The starting design was a 72-residue minibinder that laid two helices against an arthropod mitochondrial glutaredoxin-related protein 5.

Target sequence: MNILGRIIRHQGNLPVKCLANYTHFYCTSPPVSNQIQDMVKKNKVVVFMKGNPEAPRCGFSNAVVQVMRMHGIKSDVAQYYDVLSDESLRQGIKEYSNWPTIPQVFINGEFVGGCDIMLQMHQNGELIEEFKKVGISSALLGKNTENEDTKK

Starting binder sequence: GPSPETLQTMIELREGLRSFGIAQQIYAHLKAELARNAGTARAKELEETIRNHEAMMQSYERWIAEMERMLQ

In silico complex, binder last:
């Protein structure tokens, strides 16, 4: 997990005045881990979010939904889980992935990242490649020629 | 040390600031792409995408401001 030392690299407009005794602590708890393992393996794309794709309840979750929409990932291809309705799931997924925030995105059962990672991979083209690995052709292939599906 | 709630807010603020910067870059790309596709069916899809992206960025800005206030 991020340590305050990374704030030194922040060149933005936000003043770095919030110095606290930061301690991040990962504690794996097994009670829901098998359930979550089954959930993330059930679909090629699985998203744990606040709210649902039609009504995201936070800006981070909304951003992930927008990225999926930009790539043409329809809601029947990706499985979304609203963690606001299940506190055990909300805490369990953070422990399962060792990632402290929501949303969380899994592709082919593997944790890929949260909001910032998804936006970064979208921007640099890596997300198109991750989708391709699981047989999903991104709609952003306006730059990624139509012959992607005909490769042998 | 800080309460669990304060620690979570600090983590979310850091991710939100990083994500917002990336979202601004994506926005600039979408606007440029819309200009290149003016008058086409793609332009209509881009306009909807841009509207949704603007709403998401406004939500981000409100969230960042709220988290900064909570940390004062």
């Amino acid at each position: 997990m991020n340590i305050l030392g990374r704030i030194i690299r922040h060149q933005g407009n936000l003043p770095v005045k919030c110095l606290a005794n930061y301690t991040h602590f990962y504690c794996t708890s097994p009670p829901v881990s098998n359930q979550i393992q089954d959930m993330v393996k059930k679909n090629k794309v699985v998203v744990f979010m606040k709210g649902n794709p039609e009504a995201p309840r936070c800006g981070f979750s909304n951003a992930v939904v927008q990225v999926m929409r930009m790539h043409g990932i329809k809601s029947d291809v990706a499985q979304y889980y609203d963690v606001l309705s299940d506190e055990s799931l909300r805490q369990g997924i953070k422990e399962y992935s060792n990632w402290p925030t929501i949303p969380q995105v899994f592709i082919n059962g593997e944790f890929v990242g949260g909001c910032d990672i998804m936006l970064q991979m979208h921007q640099n083209g890596e997300l198109i490649e991750e989708f391709k690995k699981v047989g999903i052709s991104s709609a952003l292939l306006g730059k990624n020629t139509e012959n992607e599906d005909t490769k042998k | 040390g800080p309460s669990p709630e304060t620690l979570q807010t600090m983590i979310e603020l850091r991710e939100g600031l990083r994500s917002f910067g990336i979202a601004q870059q994506i926005y600039a790309h979408l606007k440029a792409e819309l200009a290149r596709n003016a008058g086409t069916a793609r332009a209509k899809e881009l306009e909807e995408t841009i509207r949704n992206h603007e709403a998401m960025m406004q939500s981000y800005e409100r969230w960042i401001a709220e988290m900064e206030r909570m940390l004062q």

The binder's first helix ran from the target's Pro100 and Thr101 loop to the helix carrying Asp116, Leu119 and Gln123, mixing hydrogen bonds with nonpolar packing. Its second helix covered the target from Gly59 and Phe60 to Met70. All structures and outcomes described here were computed, and none was checked by experiment. Each mutant was compared with the parent sequence, meaning the best design up to that point.

Ile11Tyr replaced a first-helix residue that rested against the target's Pro100. The swap was predicted to be damaging, and the mutant could not be placed reliably on the target. A compact aliphatic side chain probably suited the proline ring better than a long aromatic one.

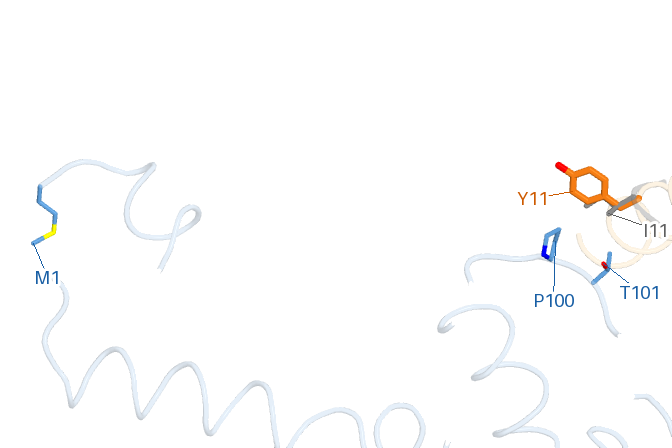
Ile11Tyr is shown near target Met1, Pro100 and Thr101, with the old side chain gray, the new one orange and target residues blue. Dashes in these pictures mark polar contacts in a single prediction; the text goes by what most predictions agree on, which may be fewer bonds.

Met10Trp enlarged the neighboring binder residue, which had no lasting contact with the target. Predicted affinity fell sharply, and no dependable binding mode emerged. The contacts did not explain this, although the bulky indole may have disturbed the binder's own packing.

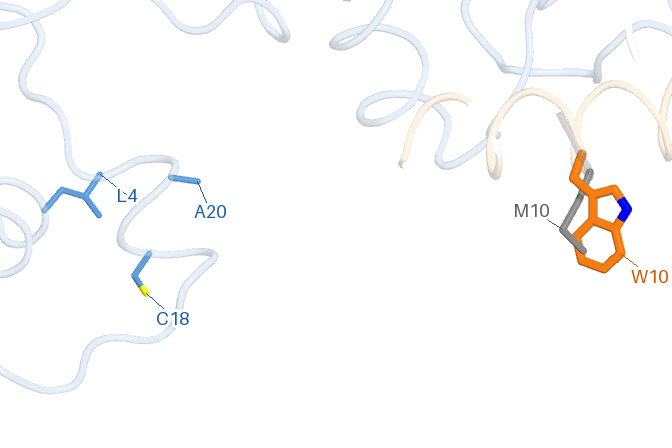
Met10Trp is shown with target Leu4, Cys18 and Ala20.

Ser59Met lengthened a second-helix residue that also lacked a steady partner on the target. It was predicted to be beneficial and entered the parent sequence. The methionine lay against target Pro56, Arg57, Cys58, Gly59 and Asn62, where a loop ran into a helix. Its flexible, nonpolar chain apparently covered surface beyond the reach of serine.

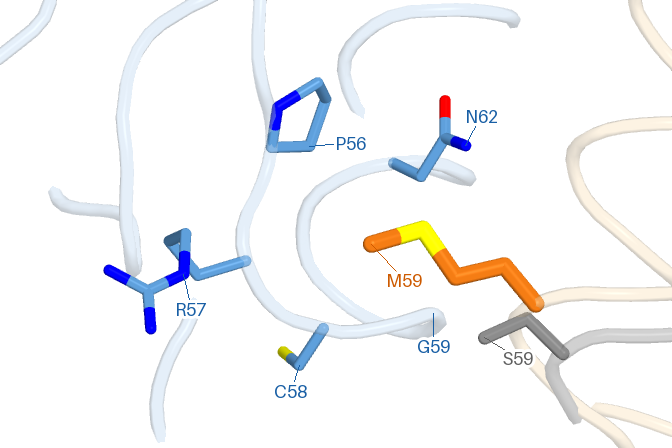
Ser59Met is shown with target Pro56, Arg57, Cys58, Gly59 and Asn62.

Ile26Ala trimmed a first-helix side chain that touched target Leu119, His122 and Gln123. The mutant was far inferior by the score and had no convincing position on the target. Alanine favors helices, but its lone methyl group was probably too small to fill this patch.

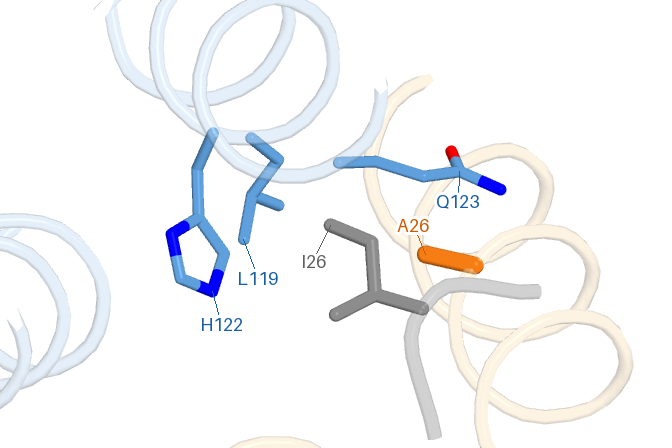
Ile26Ala is shown with target Leu119, His122 and Gln123.

Gln8Arg changed the residue near the start of the first helix that hydrogen-bonded to the backbone of target Pro100. It was predicted to diminish binding greatly, and the complex became uncertain. Arginine can also donate hydrogen bonds, so its extra length or positive charge may have been the difficulty.

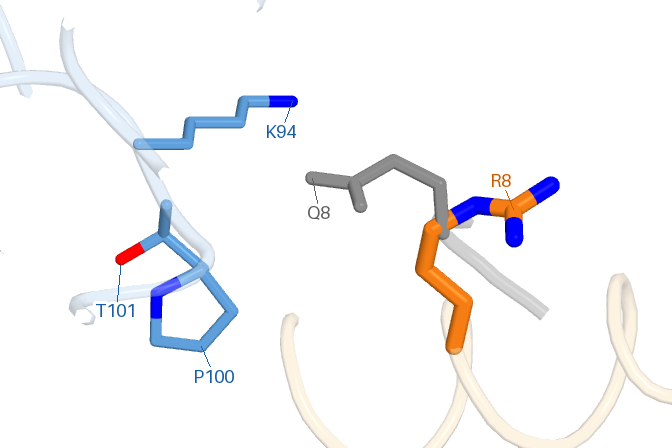
Gln8Arg is shown with target Lys94, Pro100 and Thr101.

Glu15Asp shortened a first-helix acid that leaned on target Thr101 and hydrogen-bonded to it, close to the like charge of target Asp116. This conservative swap was predicted to be severely deleterious. No reliable complex was obtained, but a carboxylate held one methylene closer to the helix plausibly fell short of the threonine.

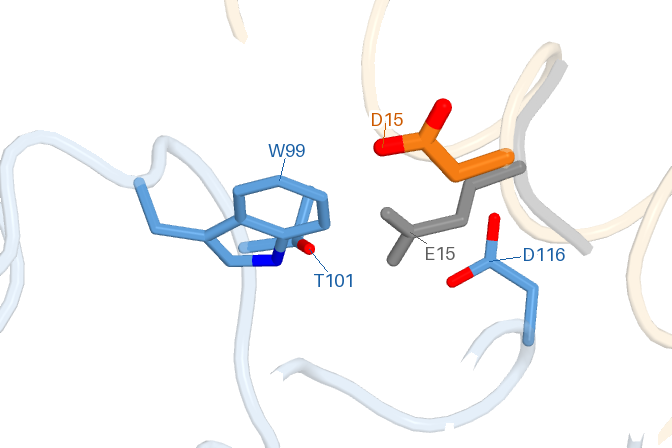
Glu15Asp is shown with target Trp99, Thr101 and Asp116.

Glu45Asn removed a charge from a second-helix position with no regular target contact. Predicted affinity fell steeply, and the binder's placement was left in doubt. No lost contact accounted for this; asparagine's poor helix propensity was one possible cause.

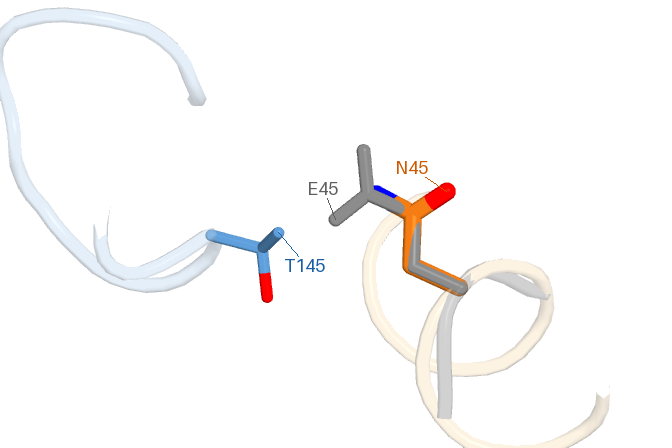
Glu45Asn is shown overlaid on the parent's pose, with target Thr145.

Glu45Ser put a smaller polar residue in place of the same noncontacting glutamate. It too was predicted to be highly damaging, again without a settled binding mode. Both replacements lacked the charge and favored helices less than glutamate, suggesting that Glu45 supported the binder's own fold.

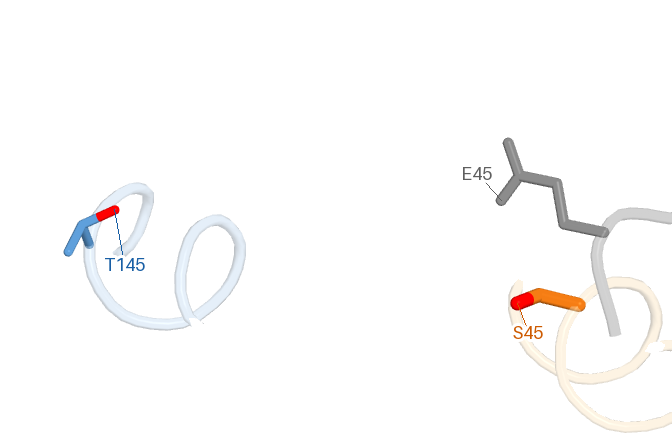
Glu45Ser is shown with target Thr145.

Ile22Ser altered a first-helix residue nestled against target Asp116, Leu119 and Gln120. The swap was predicted to diminish binding severely, and the mutant did not dock convincingly. A small hydroxyl side chain was presumably a poor substitute for branched hydrocarbon beside the target's leucine.

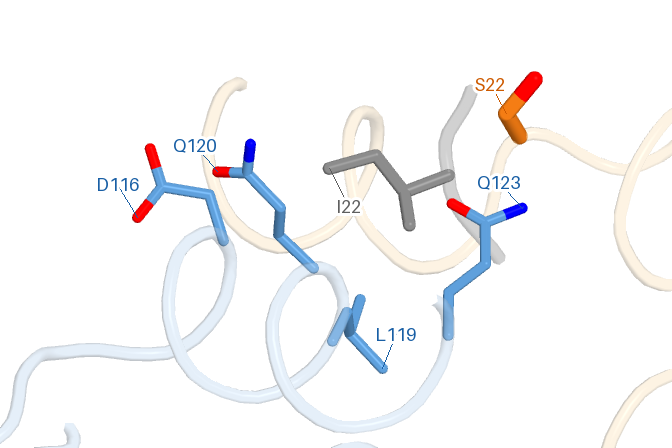
Ile22Ser is shown overlaid on the parent's pose, with target Asp116, Leu119, Gln120 and Gln123.

Arg42Met exchanged a charged second-helix residue, which made no consistent target contact, for a nonpolar one. The mutant was much inferior by the score, and its position was unresolved. The interface offered no explanation, though the arginine may have formed stabilizing charge pairs within the binder.

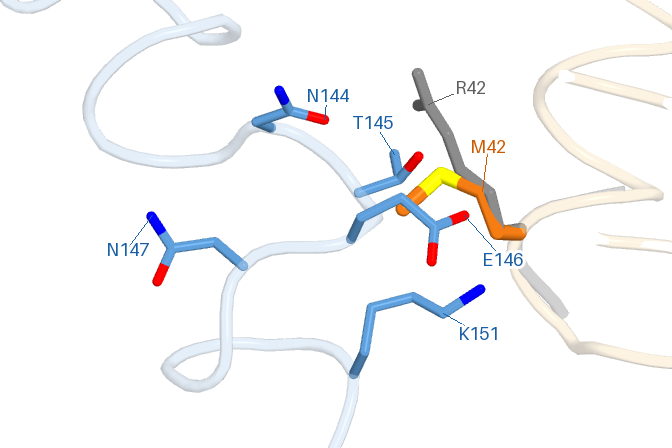
Arg42Met is shown overlaid on the parent's pose, with target Asn144, Thr145, Glu146, Asn147 and Lys151.

Ala23Gly removed a first-helix methyl group that only grazed target Leu119. It was predicted to be strongly deleterious and yielded no trustworthy complex. With so little contact at stake, the likelier cause was that glycine loosened the helix in the middle of the binding face.

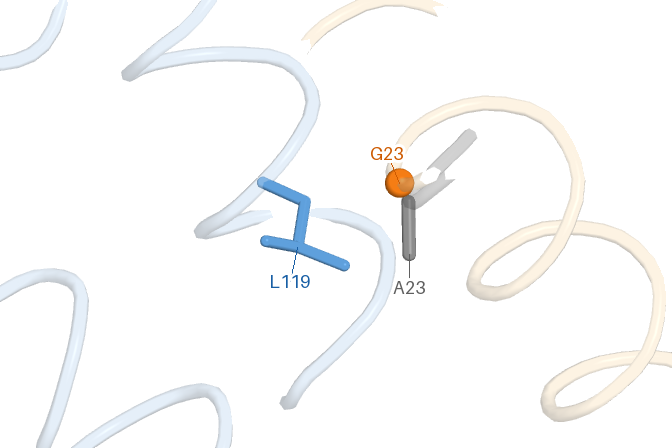
Ala23Gly is shown with target Leu119.

Tyr60Met replaced a second-helix aromatic that sat against target Gly59, Phe60 and Cys115. Predicted affinity rose substantially, and the swap joined Ser59Met in the parent sequence. The methionine itself touched only target Phe60, but binder Arg18, Trp63 and Met67 gained packing against target Asp116, Arg57 and Phe60, respectively. Meanwhile, binder Ile26 lost touch with target Leu119 and His122, as did binder Thr49 with target Met70. The slimmer, more flexible side chain may have let the binder settle better around the phenylalanine.

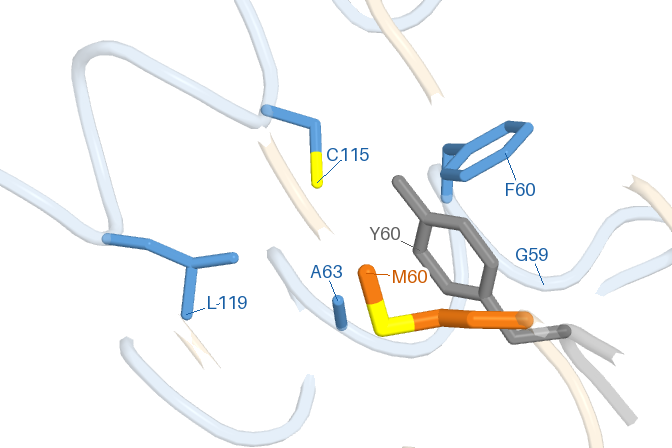
Tyr60Met is shown with target Gly59, Phe60, Ala63, Cys115 and Leu119.

Glu12His changed a first-helix acid that had formed a salt bridge with target Lys50 in the starting design but now only brushed that lysine and target Thr101. The swap was predicted to be very damaging. The histidine packed against Thr101, and binder Ile26, Thr49 and Met56 picked up target His122, Met70 and Asn62, respectively. However, binder Ile11, Ile22 and Ile26 lost their respective contacts with target Pro100, Asp116 and Gln123. Losing a negative charge near the lysine, along with a shift in the first helix's packing, probably outweighed the gains.

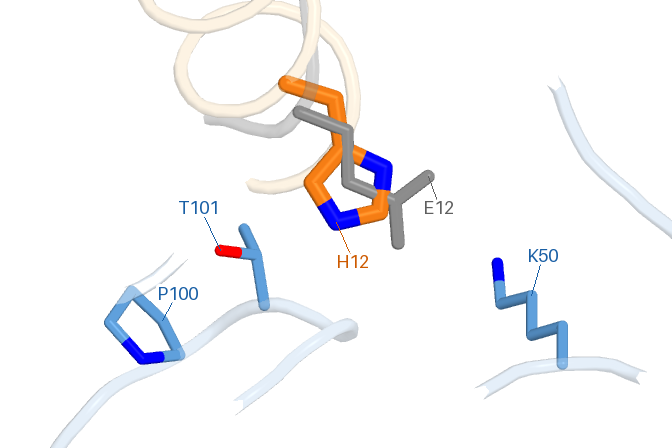
Glu12His is shown with target Lys50, Pro100 and Thr101.

His29Gln replaced a residue late in the first helix that lightly touched target Glu146. It was predicted to be neutral and was not kept. The glutamine just reached target Gln123, while binder Glu33 no longer lay near target Glu146 and binder Trp63 lost contact with target Arg57. These changes may have been unimportant or may have canceled out.

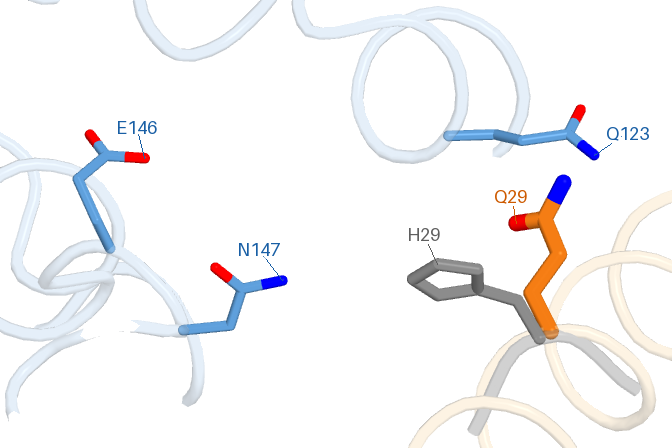
His29Gln is shown with target Gln123, Glu146 and Asn147.

Ser19Arg enlarged a first-helix residue that fitted against target Phe60 and Asp116 and hydrogen-bonded to the latter's backbone. Predicted affinity fell a long way, with no credible bound arrangement. Although arginine can pair with aspartate, it probably had no room where serine came so close to the target's main chain.

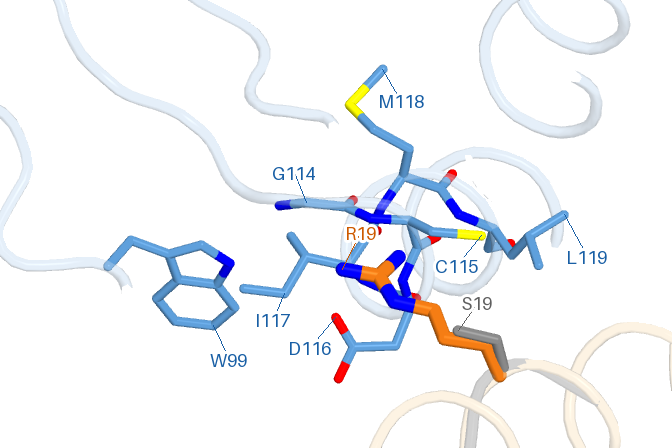
Ser19Arg is shown overlaid on the parent's pose, with target Trp99 and Gly114 through Leu119.

Glu33Lys reversed the charge of a first-helix residue lying near the similarly acidic target Glu146. It was predicted to be tolerated, with no clear gain, so the parent sequence stood. The lysine lay against Glu146, but charges at the edge of an interface are often screened by water, which could explain the indifference.

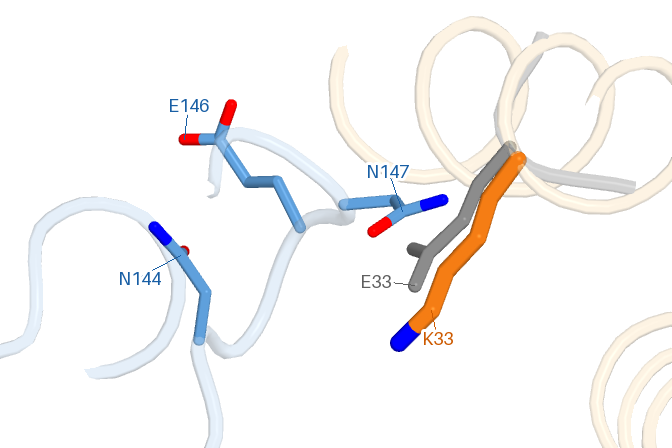
Glu33Lys is shown with target Asn144, Glu146 and Asn147.

Trp63Asp put a small acid in place of a second-helix indole that covered target Arg57, Cys58, Gly59 and Phe60. It was predicted to boost binding and was carried forward. The aspartate still touched Cys58 and Phe60 and added a hydrogen bond to the backbone of Gly59. That glycine began a target helix, where free backbone NH groups and partial positive charge likely suited a carboxylate. Binder Ile26 regained target Leu119 and His122 while losing Gln123, binder Thr49 returned to target Met70, and binder Ile22 left target Asp116. This reseating may also have contributed.

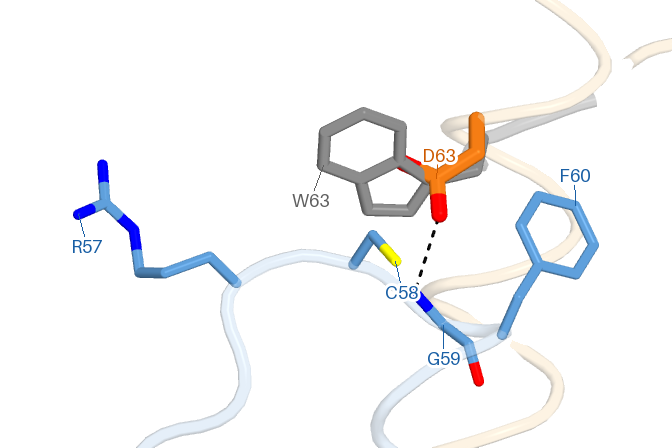
Trp63Asp is shown with target Arg57, Cys58, Gly59 and Phe60.

Met56Tyr introduced a ring where the second helix met target Asn62 and Ala63. Predicted affinity was essentially unchanged, and the methionine stayed. The tyrosine kept both partners and reached target Gln66, while binder Ile64 came against target Phe60. The added contact, partly with polar surface, apparently brought no net benefit.

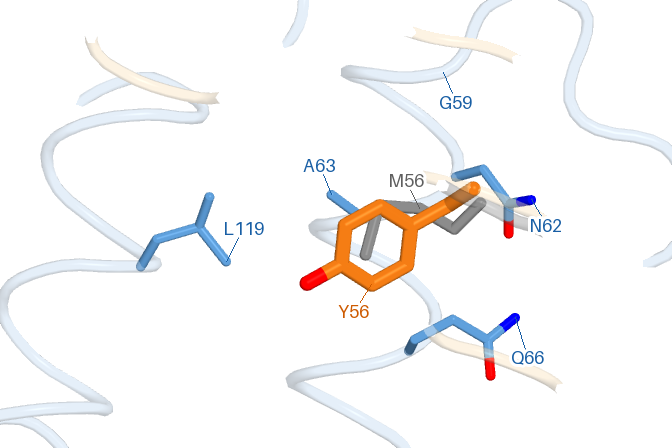
Met56Tyr is shown with target Gly59, Asn62, Ala63, Gln66 and Leu119.

The best design overall carried Ser59Met, Tyr60Met and Trp63Asp. It was far superior to the starting design by the score, and its interface was modeled with confidence.

Final binder sequence: GPSPETLQTMIELREGLRSFGIAQQIYAHLKAELARNAGTARAKELEETIRNHEAMMQMMERDIAEMERMLQ

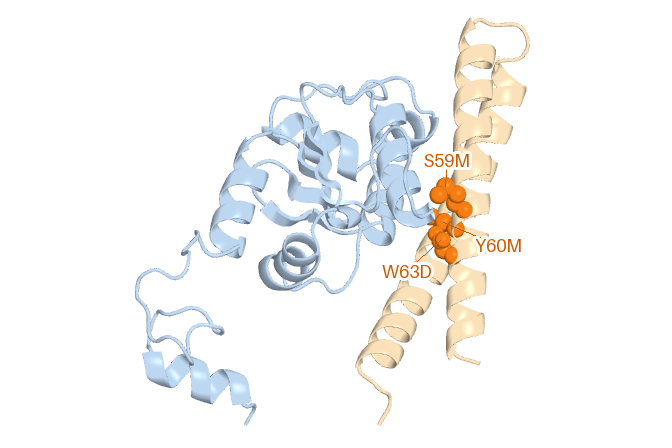
The final complex is shown with the target pale blue, the binder pale orange and the side chains that differ from the start as orange spheres.

On the binder's first helix, the predictions favored closely sized side chains. Gln8, Ile11 and Glu15 supplied hydrogen bonds and compact packing at the target's Pro100 and Thr101 loop, with acidic Glu12 preferred to histidine nearby. Small, polar Ser19 met the backbone of target Asp116, whose side chain paired with binder Arg18, a position that was not varied. Branched, nonpolar Ile22 and Ile26 covered the target helix around Leu119.

On the second helix, the predictions favored flexible methionines at binder positions 59 and 60, against the target's Arg57 to Asn62 stretch, and an aspartate at 63 to accept a hydrogen bond from the backbone of target Gly59. Binder positions 29, 33 and 56 each accepted the one alternative tried. The models argued against bulkier residues at 8, 11 and 19, a shorter acid at 15, small residues at 22 and 26, and glycine at 23. They also favored keeping the binder's Met10, Arg42 and Glu45, even though none of these made steady contact with the target.